# Editing a minibinder against the bL12 C-terminal domain

The target is a vertebrate protein containing the C-terminal domain of large ribosomal subunit protein bL12. The site is a mostly helical surface where a small hydrophobic patch sits among lysines and a few other polar residues.

Target sequence: MLNIPDMGMLQMAGASTRPAEGAAEADDEDVPLKLEKTHFTVRLTEIKGSDKVKLIKEVKACIPGINLVQAKKLVESLPQEIKANVVKEEAETLKASLEAAGGGVVVD

Starting minibinder, 89 residues: SYLKRRLYRAFYRIYRRLYRRYGYRDERAAEYIEALRDFLEEFEYVDENNYRRVREYAEAYLDVLEDLLEYIGDEEIWELYYEAYDIAN

Predicted starting complex, target first:
Amino acid sequence: MLNIPDMGMLQMAGASTRPAEGAAEADDEDVPLKLEKTHFTVRLTEIKGSDKVKLIKEVKACIPGINLVQAKKLVESLPQEIKANVVKEEAETLKASLEAAGGGVVVD
Amino acid sequence: SYLKRRLYRAFYRIYRRLYRRYGYRDERAAEYIEALRDFLEEFEYVDENNYRRVREYAEAYLDVLEDLLEYIGDEEIWELYYEAYDIAN
């Protein structure tokens, strides 16, 4: 009948019934799973600077395989996704370079 | 100061010939010619003493022009391209 529900002690391991609140040192198990993003999308949302050509050139540099006409069209039809599925370091680098060129940037 | 005026004259001459010869040929050529026009219109208002910005616009115009000329192949306009390139550099 009651199997050794001490096996149910496995449930009392807390992973199934309690988020790692009481197991702060197990935070690596729960905290990494609590929405720690590993990949981001960089979006250009506005033109803040007065040098539109500088921003257009930077957009072309950020997107492999596009030409300057295509980059111009992107800048003229904001908001636009510049690059998706990039790691945090790359996303911050792209944001910094686009902001330096006069763009308003969102990373999400 | 004379750099911007020389470039503007060269670019306007190129644009006018492109529009006349290829403005009605196909949508791809028209798209490139429109971009050249837009850069030329913006270039007109660039401060002639801001040499970095003058060259920046010139490089953008020449970049689009090179792509267009690779598509359409016009030997006379290629010569005008190299003249403008020399002025910019």
């Amino acid at each position: 009948m009651l199997n050794i529900p001490d096996m149910g002690m496995l449930q009392m391991a807390g992973a199934s019934t309690r988020p790692a609140e009481g197991a702060a040192e197990a935070d690596d198990e729960d905290v990494p799973l609590k929405l720690e993003k590993t990949h981001f999308t960089v979006r250009l949302t506005e033109i803040k600077g007065s040098d539109k050509v500088k921003l257009i050139k930077e957009v072309k540099a950020c997107i492999p395989g596009i030409n300057l006409v295509q980059a111009k069209k992107l800048v003229e039809s904001l908001p636009q996704e510049i690059k998706a599925n990039v790691v945090k370091e790359e996303a911050e680098t792209l944001k910094a370079s686009l902001e330096a060129a006069g763009g308003g940037v969102v990373v999400d | 100061s004379y750099l911007k005026r020389r470039l503007y004259r060269a670019f306007y001459r190129i644009y006018r010939r492109l529009y006349r010869r290829y403005g009605y040929r196909d949508e791809r050529a028209a798209e490139y010619i429109e971009a050249l026009r837009d850069f030329l219109e913006e270039f007109e208002y660039v401060d002639e003493n801001n040499y970095r910005r003058v060259r920046e616009y010139a490089e953008a115009y020449l970049d689009v022009l090179e792509d267009l000329l690779e598509y359409i192949g016009d030997e006379e306009i290629w010569e005008l391209y190299y003249e403008a390139y020399d002025i910019a550099n």

Every structure here is modelled, and every effect on binding is a computed judgment of that interface, not a measurement.

At the start, binder helices 2 and 3 cover the site. Binder F39, Y57 and V64 meet the patch formed by target V53, I56, L68 and V69. Around them, binder E31, D38, E42 and E59 form salt bridges with target K73, K72, K52 and K57, respectively. Each variant edits the best binder so far, called the baseline, and is compared with it.

## E66R

E66R, in helix 3, gives a poorer predicted binder. The original glutamate has no lasting contact with the target, yet the variant cannot be placed reliably. Contacts do not explain this, though added positive charge may be unwelcome near a lysine-rich site.

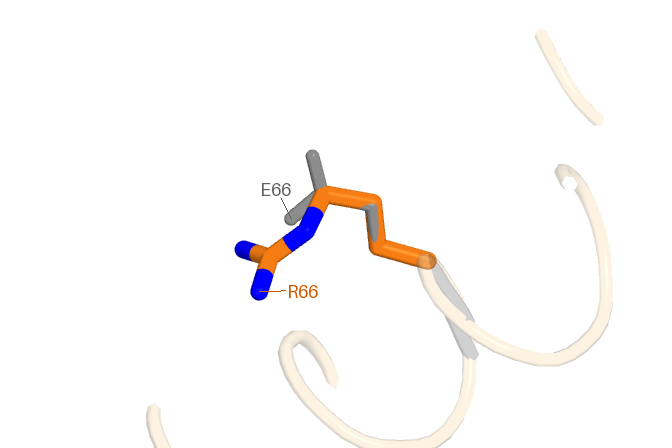
E66R overlaid on the baseline pose, with the old side chain gray and the new one orange; target residues, blue in close-ups, are too distant to appear. Only one of the repeated predictions is pictured each time, with dashes for its possible hydrogen bonds; some don't hold up in repeat predictions, and the text doesn't count them.

## F39D

With F39D in helix 2, predicted binding is much weaker. The phenylalanine nestles against target V53, I56, L68 and K72, and no convincing arrangement emerges with aspartate. The edit probably both empties the hydrophobic center and puts a charge where water cannot easily reach it.

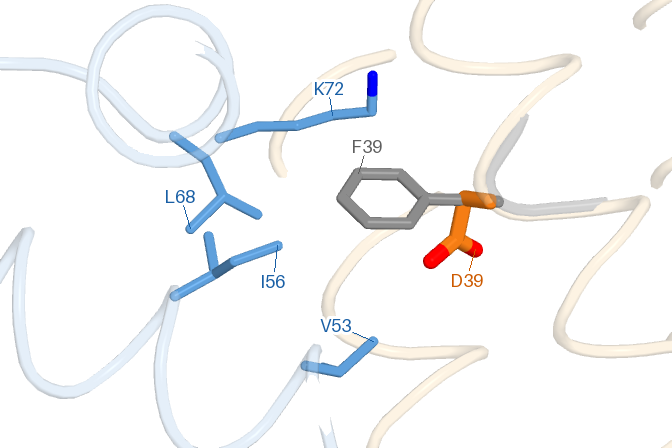
F39D overlaid on the baseline pose, with target V53, I56, L68 and K72.

## E44Y/V54I

E44Y/V54I leaves predicted binding about the same and is not kept. Neither position, in helices 2 and 3 respectively, engages the target steadily before or after. Binder R53 gains a salt bridge to target D51, with no evident benefit.

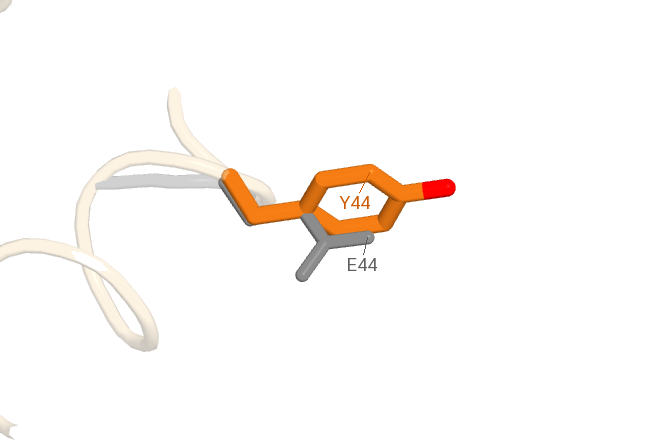
E44Y, with no target residue near enough to draw.

## E42K/E56D

The calculation strongly disfavors E42K/E56D. In the baseline, binder E42 pairs with target K52, while binder E56 in helix 3 lies against target V53, K54 and K57. The variant has no dependable pose. Turning a lysine's partner into another lysine is a plausible cause, but the two edits are not separated here.

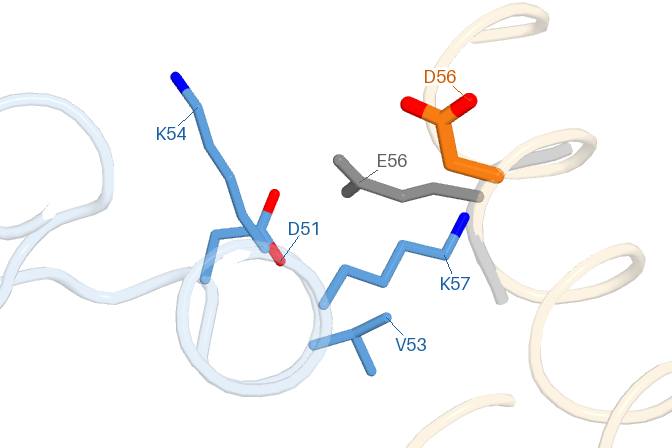
E56D overlaid on the baseline pose, with target D51, V53, K54 and K57.

## E42D/E59K

E42D/E59K is a much poorer predicted binder. The two glutamates originally bridge to target K52 and K57, and the variant's placement is uncertain. One edit shortens an acid and the other reverses a charge. Repulsion from target K57 seems the likelier problem, although either edit could contribute.

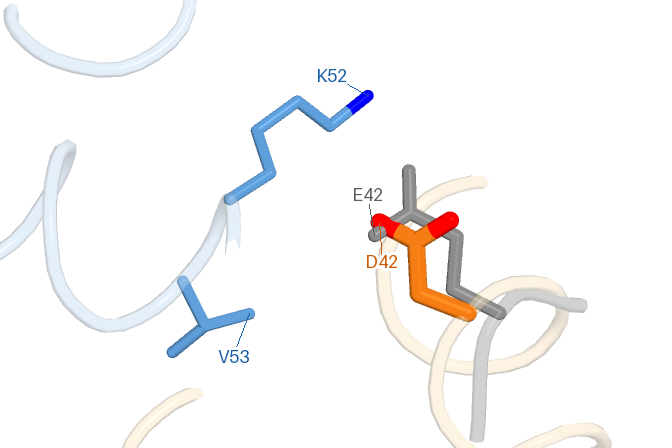
E42D with target K52 and V53.

## A60E

Predicted binding is far weaker with A60E in helix 3. The alanine only grazes target V53, K57 and L68, and glutamate leaves the complex unresolved. Despite the nearby lysine, there is probably too little room for a long, charged side chain against the hydrophobic patch.

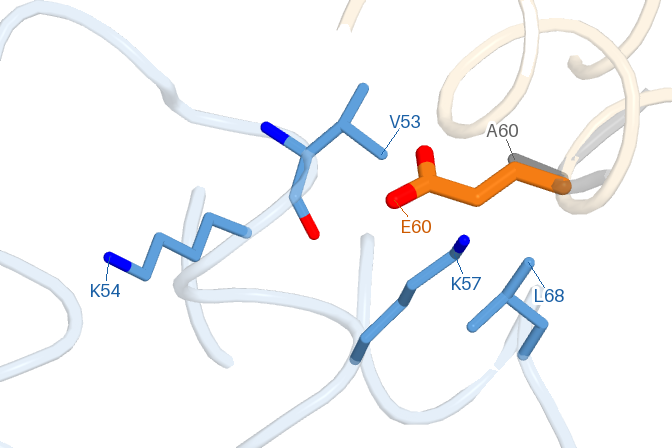
A60E overlaid on the baseline pose, with target V53, K54, K57 and L68.

## D67Q

D67Q, further along helix 3, is disfavored by the calculation. The aspartate just brushes target N67, and the glutamine variant does not settle into a trustworthy pose. So light a contact explains little, but the lost negative charge may matter.

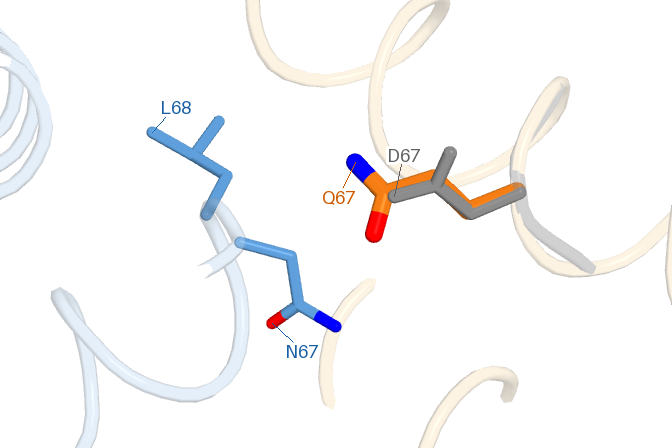
D67Q overlaid on the baseline pose, with target N67 and L68.

## R53E/E56K

R53E/E56K, a double charge reversal in helix 3, makes predicted binding much weaker. Binder R53 originally touches target D51 and hydrogen-bonds to the backbone of target S50, while binder E56 sits by target K54 and K57. No reliable pose remains, possibly because both new residues would face charges of their own sign.

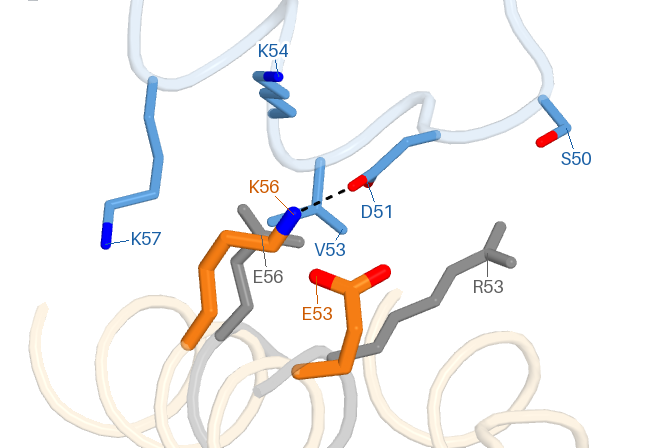
R53E/E56K with target S50, D51, V53, K54 and K57.

## Y32H/E56D

Y32H/E56D is a much better predicted binder and becomes the baseline. In helix 2, histidine keeps the tyrosine's contact with target V69 but gives up its hydrogen bond to target N67. In helix 3, the shorter aspartate trades the glutamate's packing and backbone hydrogen bond for a salt bridge with target K57, while staying near the like charge of target D51.

Binder D63 also gains a salt bridge to target K60. Better charge pairing may contribute, but this variant cannot divide the credit between its edits.

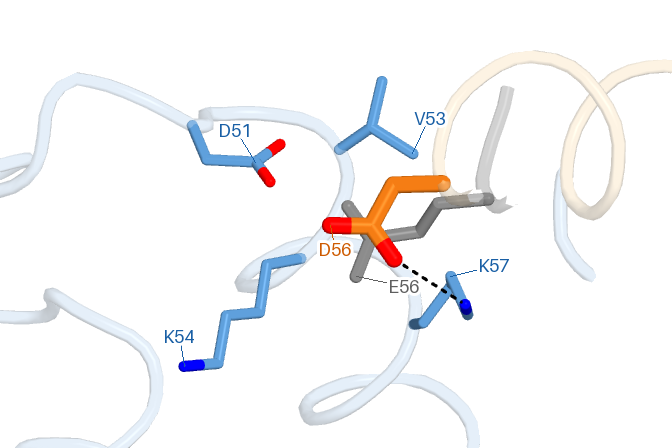
E56D with target D51, V53, K54 and K57.

## D86R

The calculation favors D86R, which joins Y32H/E56D in the baseline. This helix 4 position makes no steady target contact with either side chain. Elsewhere, binder E31 gains packing against target K73, and binder A35 against target K72. The effect appears indirect, and the contacts do not show how it arises.

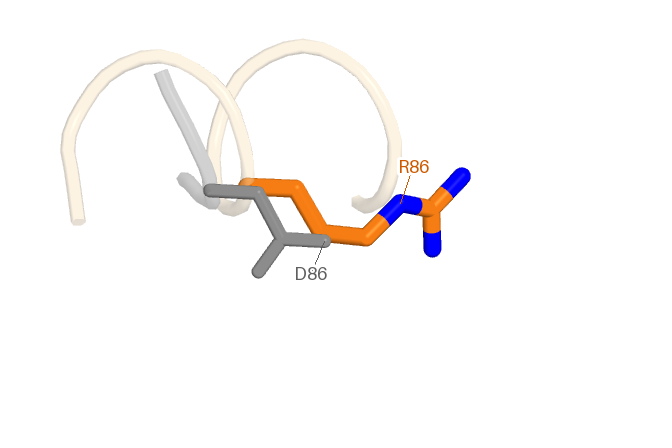
D86R, with no target residue close enough to show.

## R52T/D56I

With R52T/D56I in helix 3, predicted binding is weaker. Threonine removes a positive charge near target K54, while isoleucine exchanges the salt bridge to target K57 for packing against target V53. Binder R53 also pairs with target D51. Losing an acid beside the target's lysines may outweigh these apparent gains, though R52T could share the blame.

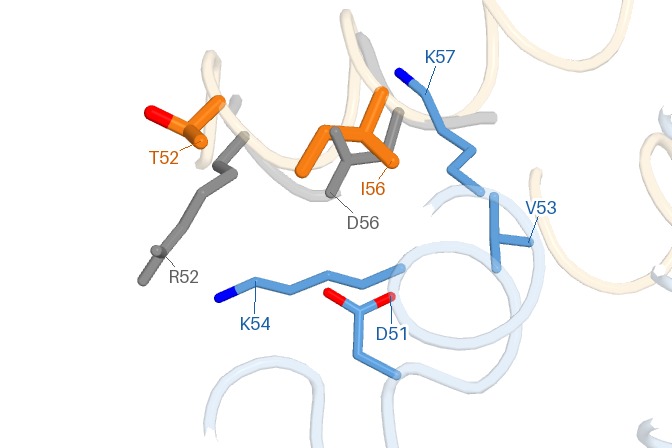
R52T/D56I with target D51, V53, K54 and K57.

## D38G/E42D

D38G/E42D in helix 2 yields a poorer predicted binder. Binder D42 preserves the salt bridge to target K52, but glycine loses the bridge and nearly all contact with target K72. Binder A35 shifts from target K72 to V69, and binder D63 loses target K60. The glycine is the likelier culprit, especially as it also tends to destabilize helices.

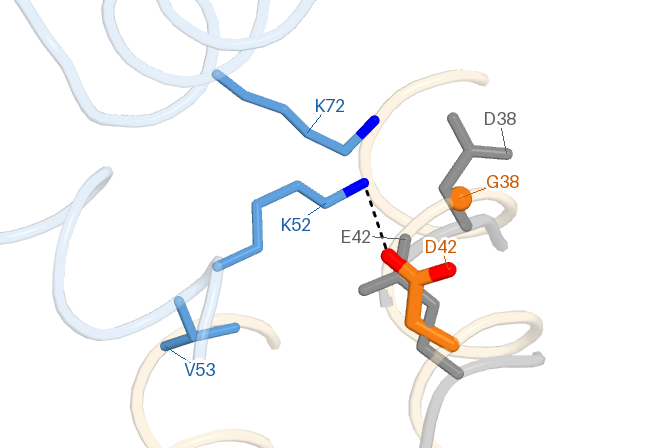
D38G/E42D with target K52, V53 and K72.

## A35I/Y57Q

A35I/Y57Q is strongly disfavored by the calculation. The binder adopts a different pose: its position 35 moves from target K72 to target V53, I56, K57 and L68, while its position 57 moves from target V53 to V69. Extra bulk on helix 2, a lost aromatic ring on helix 3, or both may undo the original fit.

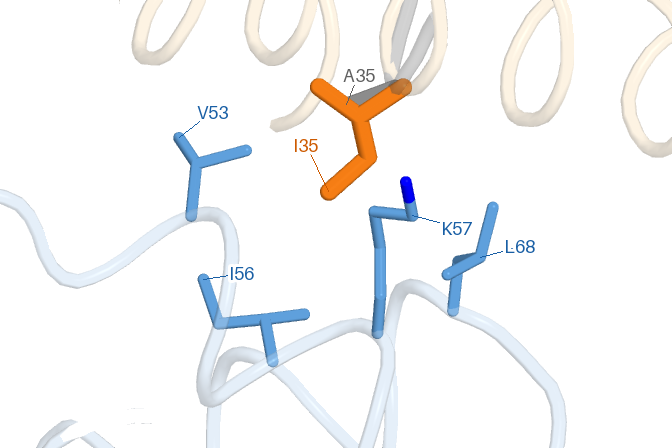
A35I with target V53, I56, K57 and L68, the old binder overlaid on the new pose.

## E59V

Predicted binding weakens with E59V in helix 3. The glutamate's salt bridge to target K57 gives way to a glancing contact, and binder A35 loses its packing against target K72. This position seems to need an acid that can reach the lysine.

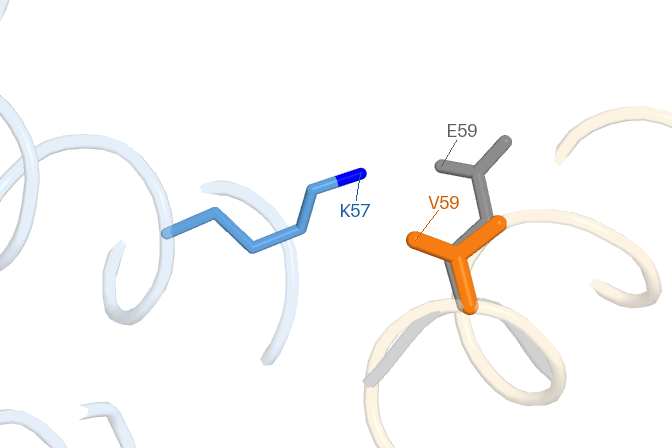
E59V with target K57.

## A60V/D63V

A60V/D63V makes a far poorer predicted binder. In helix 3, binder V60 presses against target V53, K57 and L68, and binder V63 keeps target L68 but cannot bridge to target K60. Binder F39 also loses contact with target L68. Crowding at the center and a missing charge pair could each cost more than the new packing provides.

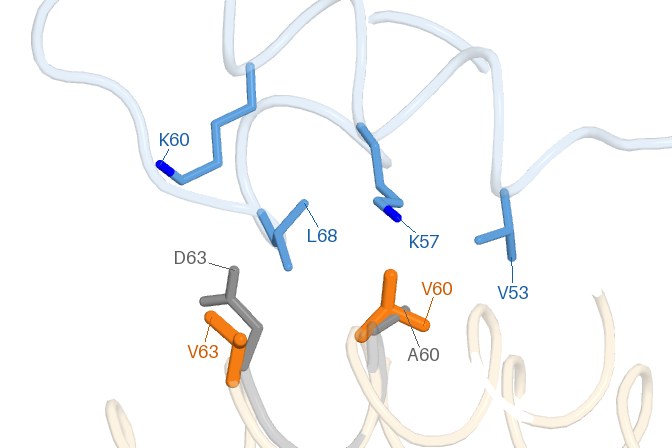
A60V/D63V with target V53, K57, K60 and L68.

## D56E

D56E restores the starting glutamate and leaves predicted binding essentially unchanged, so the baseline keeps D56. The salt bridge to target K57 is replaced by a backbone hydrogen bond with it and packing against target V53 and K54. Binder R52 and R53 both pair with target D51. Either acid appears to serve, which hints that Y32H mattered more in the earlier pair.

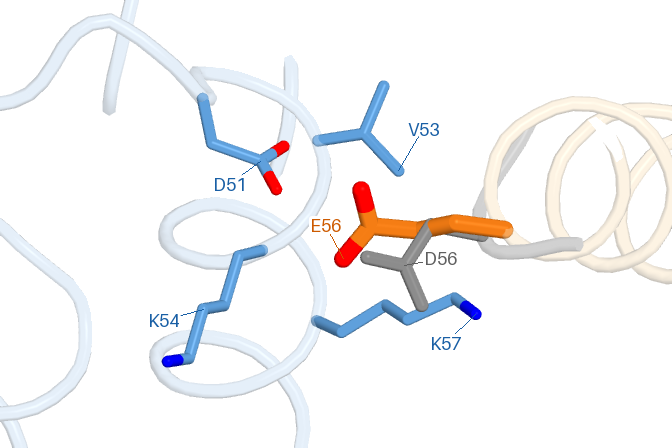
D56E with target D51, V53, K54 and K57.

## V64L

With V64L in helix 3, predicted binding is much weaker. Valine touches both target L68 and V69, whereas leucine retains only L68, and binder E31 loses its packing against target K73. Both side chains are hydrophobic, so the difference probably lies in valine's compact shape.

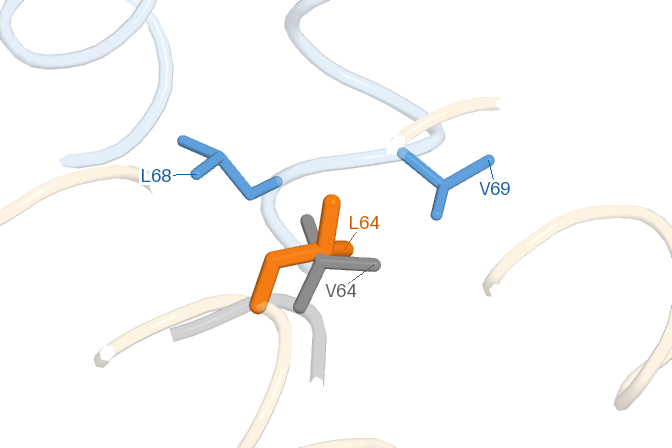
V64L with target L68 and V69.

## H32Y/E75D

The calculation disfavors H32Y/E75D. Tyrosine regains its hydrogen bond to target N67 and still meets target V69, but binder D63 loses its bridge to target K60. Binder position 75, in helix 4, has no steady target contact either way. This suggests that histidine suits position 32 better, although an indirect effect of E75D cannot be excluded.

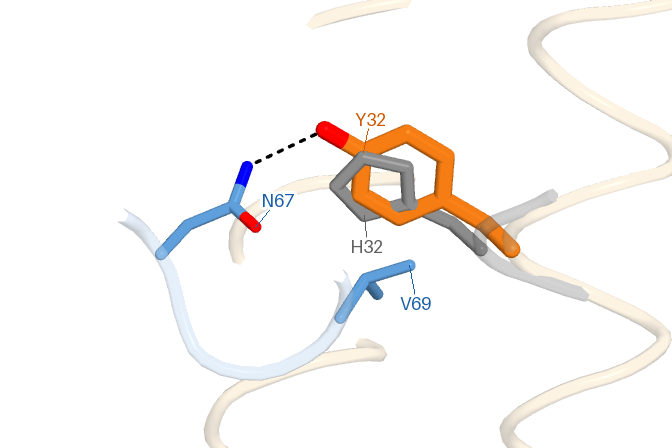
H32Y with target N67 and V69.

## R53L

R53L in helix 3 is a better predicted binder and is carried forward. The baseline's arginine only skims target S50 and D51, while leucine rests against D51. Binder D56 is also no longer close to that target acid. Snugger packing and less repulsion may both help.

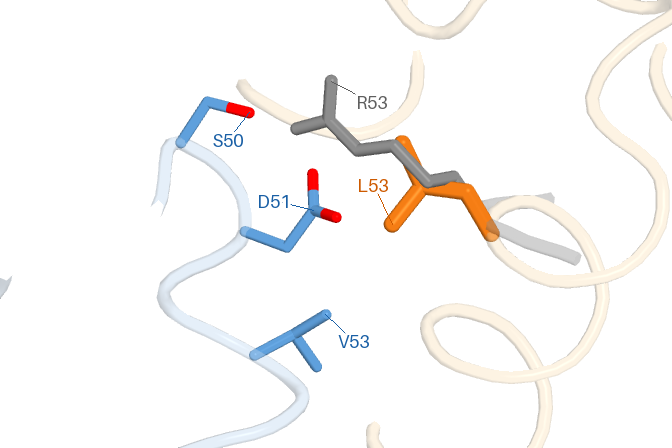
R53L with target S50, D51 and V53.

## Y32H/R53L/E56D/D86R

The best design overall carries Y32H/R53L/E56D/D86R. It is a much better predicted binder than the start, and its interface is modelled with confidence.

Final sequence: SYLKRRLYRAFYRIYRRLYRRYGYRDERAAEHIEALRDFLEEFEYVDENNYRLVRDYAEAYLDVLEDLLEYIGDEEIWELYYEAYRIAN

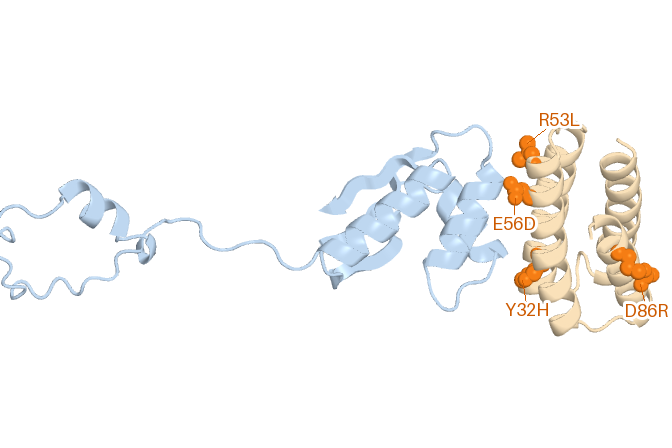
The final complex, with the target pale blue, the binder pale orange and the side chains changed by Y32H/R53L/E56D/D86R as orange spheres.

## What this target wants from a binder

The predictions favor a closely fitted hydrophobic center. Binder F39 supplies an aromatic ring against target V53, I56, L68 and K72, and a compact V64 spans target L68 and V69. Binder A60 is best left small. Keeping A35 small and Y57 aromatic also looks preferable, though those two were only changed together.

Around that center, they favor acids facing lysines: binder E31, D38 and D63 opposite target K73, K72 and K60, and binder D56 and E59 opposite target K57. Glutamate does about as well at binder position 56. At the edges, the calculation prefers leucine at binder position 53 and, less certainly, histidine at 32.

The predictions argue against putting charge or extra bulk into the center, and against removing or reversing the surrounding acids. That preference for negative charge is local, since D86R is favored away from the interface. An added contact is no guarantee of stronger predicted binding, particularly when it disturbs the packing or charge pairs already in place.